The target is HndA, a subunit of an NADP-reducing hydrogenase from Bacillota.

Target sequence, possibly a single domain: MMDMQNKSDEIEEIFSYYSQQPDKGSQEMVVALLRELQDAHGFISLELKERVEQVTGVSPNYLKCLIRMYPTLKEENTVHEIIACTGERCGKKEGGAILNALKRELRIQKNGVSINGKFKLRTQNCLKKCGTAPNIIIDDVVYSGSELKDLKKLLEKFM

Starting minibinder: GFNAVRNEIISLIRAYWKTKSKKEKEALFRKVLKILKKVERALASTPEGFKEIRSNLRRLKNLADVLVDEYKQDDPAGYKRIVRENQ

Modelled complex:
Amino acid sequence: MMDMQNKSDEIEEIFSYYSQQPDKGSQEMVVALLRELQDAHGFISLELKERVEQVTGVSPNYLKCLIRMYPTLKEENTVHEIIACTGERCGKKEGGAILNALKRELRIQKNGVSINGKFKLRTQNCLKKCGTAPNIIIDDVVYSGSELKDLKKLLEKFM
Amino acid sequence: GFNAVRNEIISLIRAYWKTKSKKEKEALFRKVLKILKKVERALASTPEGFKEIRSNLRRLKNLADVLVDEYKQDDPAGYKRIVRENQ
């Protein structure tokens, strides 16, 4: 909760700064604004795009073109969420080993985010997929059994 | 100060868009990369409590990255080579 308020305050400060620039509708200012918003929010959401249009005066079509010109600007959350099962049932079927392999492979930091920033790992006691354990969920898709034999190959699909 | 560096970066970006010369684009990228390195070093040495200074530095970084992103697209091999040279 406190983190969400700090990010909201940061977003407001960013818009306050760019709205006061005499060249706020120029390409370099709009792209710089988008980059700051992405650093603060994680991606360029629809709500952020609408507000950029209001603040800078650029058209929706122009903004769409700018975002496409810069591959580092992301219109969707590019952080892939992985949910690893830690329940007793999944642990008995190697769930703990899969969790440790994920941490090792992605070099998960204390905040749960991989060192490359592309994955966020969390745990859940029961994924309600008891018949197919071990299970992990990546972006709401369940992976189980033989799909988990080569975690490096599986994770590369999301890189 | 901050405004002088900001204006220099803007000037480099606008020159980059104006030129058709691959050699000149590379030179402009090298100039902005030097600025970016100084900004990143300054940010790393600025304590977390100095929020305004850190905000200004991030703002300069994000502006410089406009040109960095363009050059990376224009010449990915040159980008990799030059970044490696400046490590």

All structures and outcomes here come from comparing computed predictions, and none is measured.

The first mutant, E70D, is disfavored by the calculation relative to the starting design, which serves as the template until a mutant improves on it. In binder helix 3, E70 lies against target Y70 and hydrogen-bonds to it. Aspartate keeps the packing but loses the bond, probably because it is a methylene shorter. Binder Q73 also loses its hydrogen bond to the backbone of target M69.

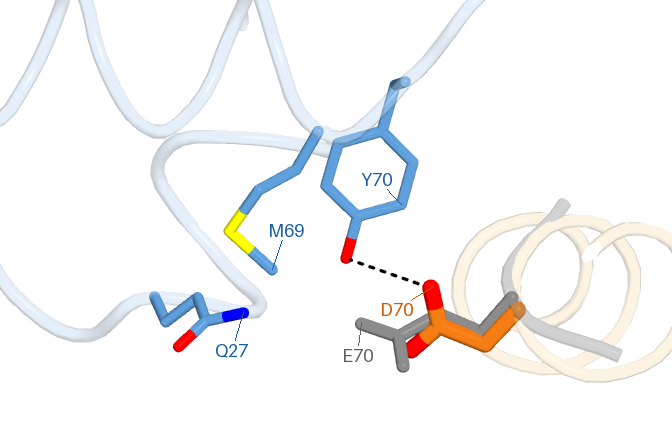
E70D, with the old side chain in gray, the new one in orange and target Q27, M69 and Y70 in blue. Dashes in these pictures mark polar contacts in a single prediction; the description keeps to bonds found in a majority of the models.

With R14N, in helix 1, predicted affinity falls. The arginine forms a salt bridge with target E28, whereas the shorter, neutral asparagine only grazes that residue. The template keeps R14.

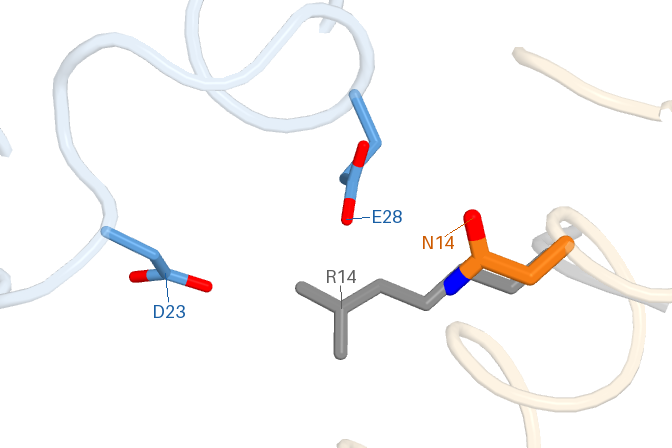
R14N beside target D23 and E28.

D69E, in helix 3, makes the modelled interaction stronger. Aspartate already pairs with target R35, rests against target Y70 and T72, and hydrogen-bonds to T72. Glutamate preserves all of this and adds a hydrogen bond to the T72 backbone, so its extra reach probably helps. A close approach between the positive charges of binder K61 and target R35 also disappears. This mutant becomes the template.

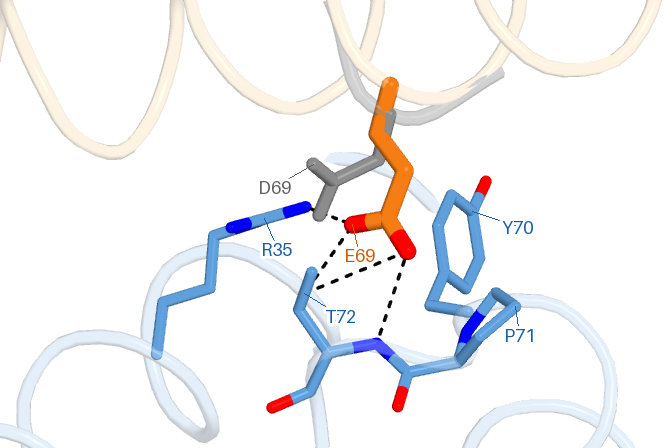
D69E with target R35, Y70, P71 and T72.

R14V is strongly disfavored by the calculation. In the current template, R14 bridges to both target D23 and E28. Valine cannot pair with either and only brushes target E28 and M29. The binder shifts position, and although its R6 finds salt bridges with target E13 and E36, these apparently do not compensate.

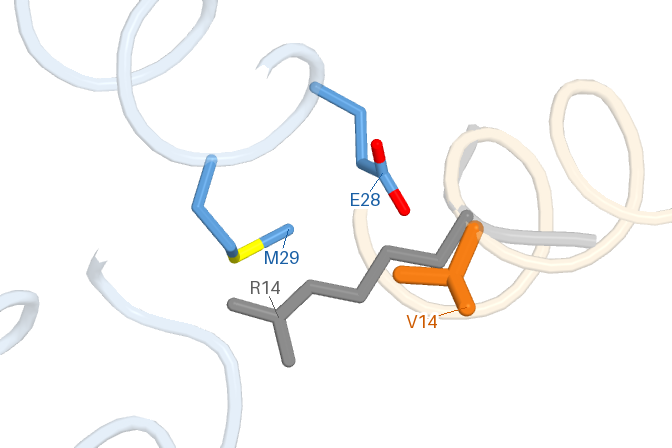
R14V near target E28 and M29, with the old binder laid onto the new pose.

Predicted affinity falls with L63A, in helix 3. Leucine sits against target E28, while alanine makes no lasting contact with the target. Nearby packing is both gained and lost, but the simplest reading is that a methyl group is too small to fill this space.

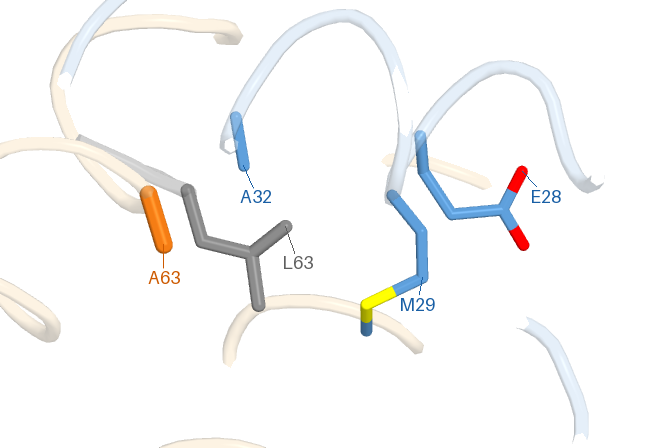
L63A facing target E28, M29 and A32.

For R6P, in helix 1, the modelled interaction gets much weaker. Arginine hydrogen-bonds to target Y17 and Q21, and proline leaves only a glancing contact with Y17. Proline also lacks the backbone NH used in helical hydrogen bonding, which may add to the cost.

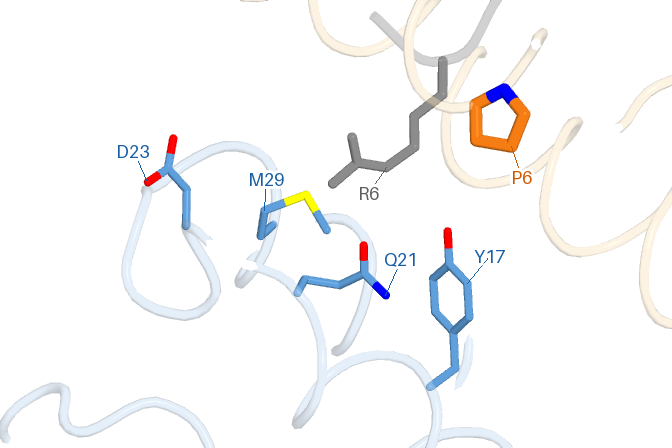
R6P with target Y17, Q21, D23 and M29.

F2M, near the start of helix 1, lowers predicted affinity sharply. Phenylalanine only skims target Y17, and methionine has no consistent partner. Several contacts change elsewhere, including loss of the salt bridge from binder R14 to target D23, but the local contacts do not explain so large an effect.

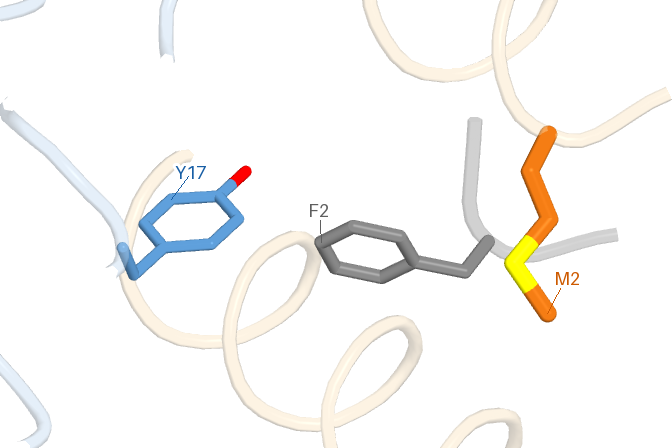
F2M near target Y17.

The calculation disfavors E70A. Alanine gives up the hydrogen bond to target Y70 and most of the packing against it. Together with the aspartate result, this suggests that the position needs a polar group on a side chain long enough to reach the tyrosine.

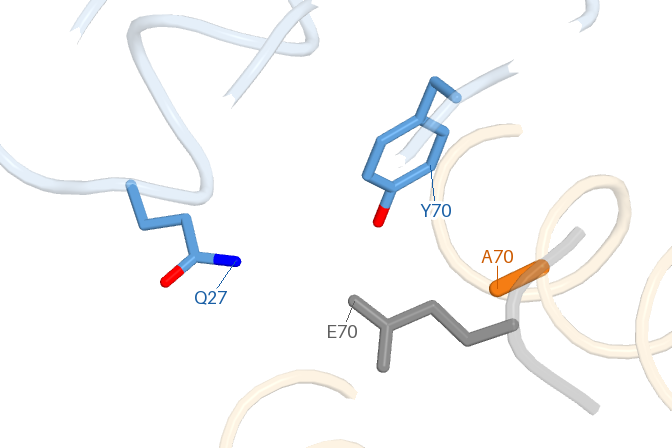
E70A beside target Q27 and Y70.

I10N, in helix 1, makes the modelled interaction far weaker. Like isoleucine, asparagine lies against target E28, and it even adds a hydrogen bond to target D23. However, binder R14 loses its salt bridge to that same aspartate, and binder N62 and D65 stop packing against target R35. A polar group here may disturb its neighbors more than the new bond is worth.

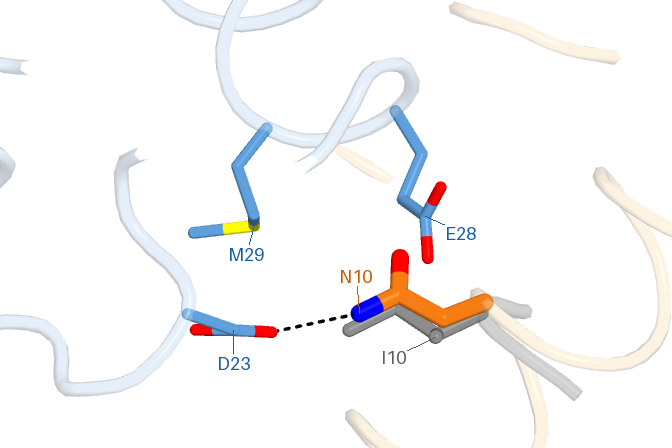
I10N with target D23, E28 and M29.

I10V leaves predicted affinity about level. The smaller valine makes only light contact with target E28 and M29, while binder L63 gains packing against M29. Nonpolar character seems to matter more here than exact size. The template retains I10.

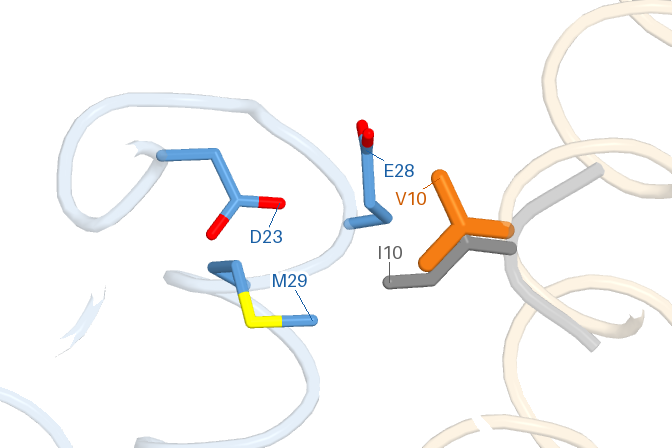
I10V near target D23, E28 and M29.

E70D, now made on the template carrying E69, is strongly disfavored by the calculation. Aspartate again touches target Y70 without hydrogen-bonding to it, and binder N62 and D65 lose their packing against target R35. Keeping the charge while shortening the side chain appears insufficient in either background.

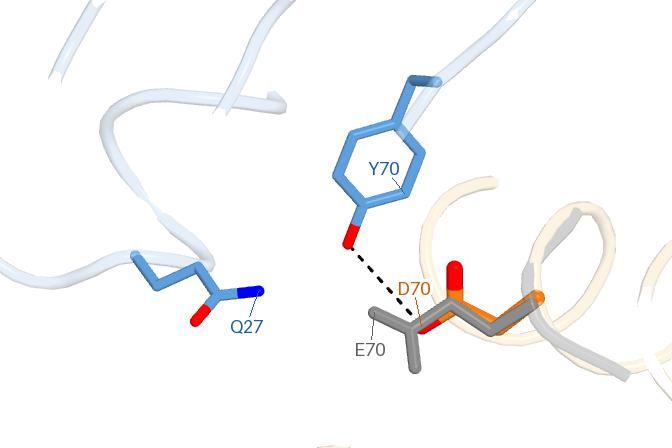
E70D alongside target Q27 and Y70.

With S55R, in helix 3, the modelled interaction is essentially unchanged. Serine hardly reaches target E13, whereas arginine lies against it and forms a salt bridge. The cost of ordering and desolvating a long, charged side chain may cancel the gain. The replacement is not carried forward.

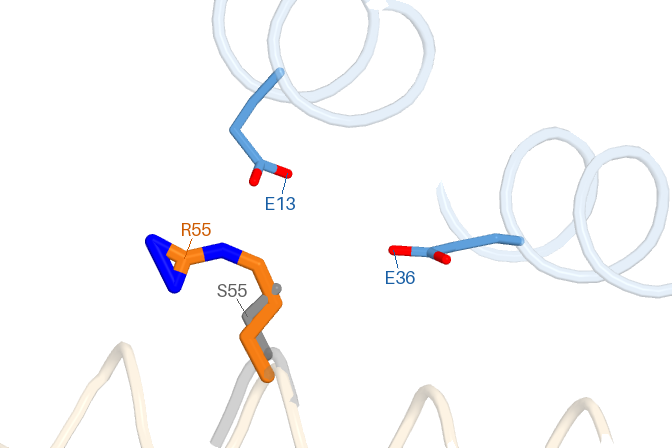
S55R with target E13 and E36.

Predicted affinity rises with N62Y, in helix 3. Asparagine contacts target R35 and hydrogen-bonds to target D39. Tyrosine still bonds to D39 and spreads along the target helix over A32, R35, E36 and D39, while binder L63 also settles against A32. The ring probably helps by covering more surface without sacrificing the polar contact. The template now carries D69E+N62Y.

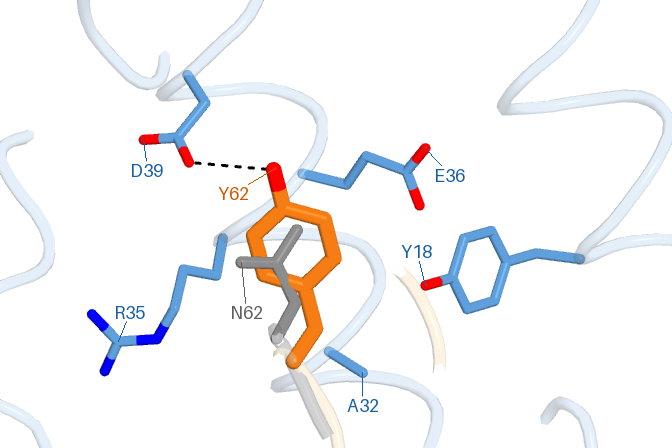
N62Y with target Y18, A32, R35, E36 and D39.

The reversion E69D weakens the modelled interaction. Aspartate holds the salt bridge to target R35 and a hydrogen bond to target T72, but loses the bond to the T72 backbone and the packing against target Y70 and T72. This supports the idea that length matters here, and E69 stays.

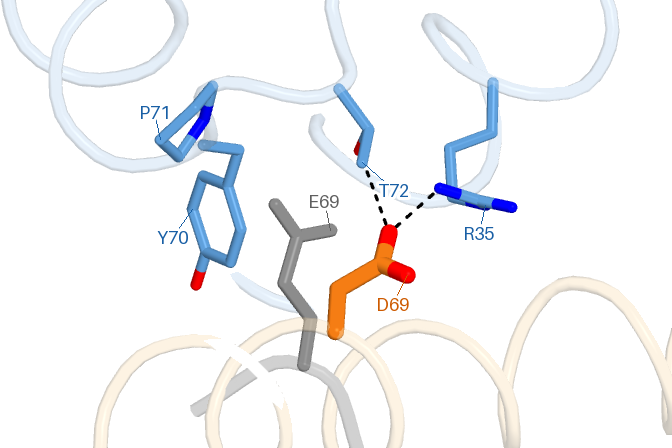
E69D beside target R35, Y70, P71 and T72.

The calculation heavily disfavors R59N, in helix 3. Arginine forms salt bridges with target E13 and E36 and leans against target Y17. The mutant cannot be placed reliably on the target, so its contacts are unknown. A plausible inference is that R59 anchors the binder at this acidic patch.

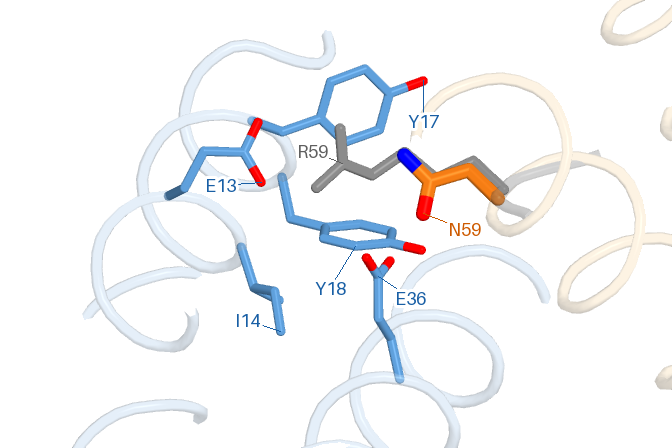
R59N laid onto the earlier design's pose, with target E13, I14, Y17, Y18 and E36.

S55A has no clear effect on predicted affinity. Neither serine nor alanine maintains a target contact in this background, which fits a tolerant position at the edge of the interface. The template keeps S55.

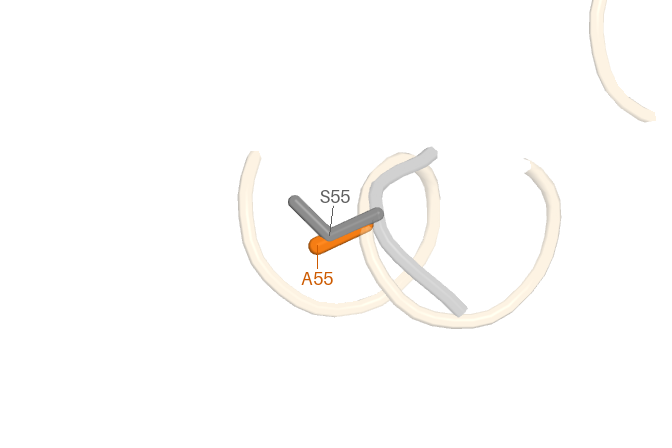
S55A, with no target residue close enough to be drawn.

Y16F, in helix 1, is neither favored nor disfavored by the calculation. Neither ring engages the target consistently, so the hydroxyl appears dispensable for the interface. The template is unchanged.

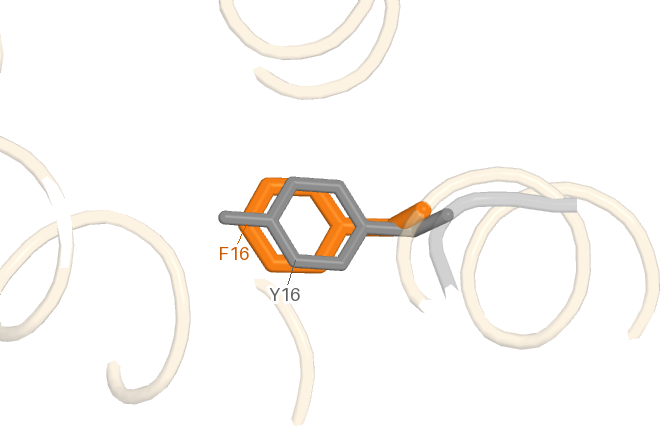
Y16F, with no target residue within drawing distance.

When I10V is made on the template carrying Y62, the modelled interaction stays about as strong. Valine rests against target E28, as isoleucine does. Binder R14 loses its bridge to target D23, as it also does in Y16F, so that loss alone is unlikely to explain the large drops with I10N and F2M. I10 is retained.

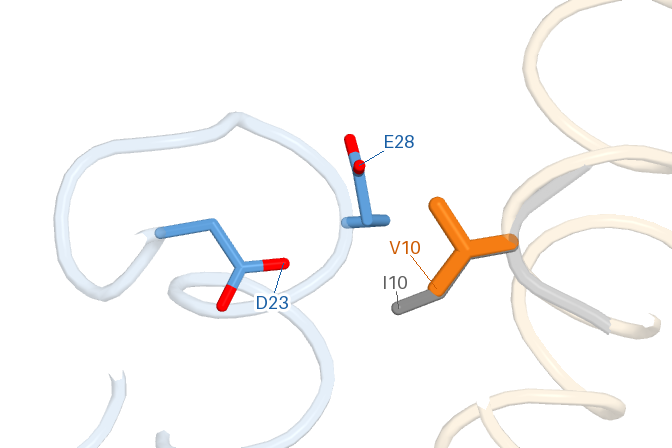
I10V beside target D23 and E28.

The best design overall is N62Y+D69E, which the calculation strongly favors over the start and whose interface is predicted with confidence.

Final sequence: GFNAVRNEIISLIRAYWKTKSKKEKEALFRKVLKILKKVERALASTPEGFKEIRSNLRRLKYLADVLVEEYKQDDPAGYKRIVRENQ

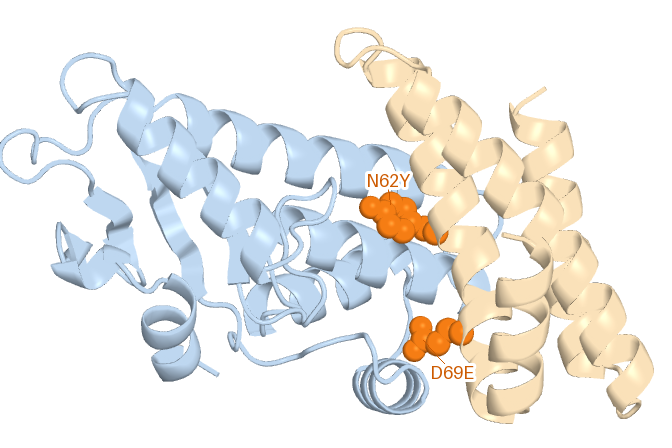
The final complex, with the target in pale blue, the binder in pale orange and the changed side chains Y62 and E69 as orange spheres.

The predictions favor a binder that meets this target's acidic surface with long, positive side chains. Binder R14 pairs with target D23 and E28, R59 with target E13 and E36, and R6 engages target Q21 and D23. Around target E28, they favor aliphatic packing, with isoleucine or valine at binder position 10 and leucine over alanine at 63. Binder I13, W17, V66 and Q73 also make contacts, but their preferences are untested.

Along helix 3, the calculation prefers tyrosine at 62, covering the target helix from A32 to D39, and glutamate at both 69 and 70, long enough to hydrogen-bond to the backbone of target T72 and to target Y70, respectively. Binder positions 16 and 55 tolerate the replacements tried, and even a new salt bridge from 55 brings no predicted gain. The predictions argue against shortening either glutamate, trading the arginines at 6, 14 or 59 for short neutral residues, placing a polar amide at 10, or exchanging F2 for methionine, although the reason for that last preference remains unclear.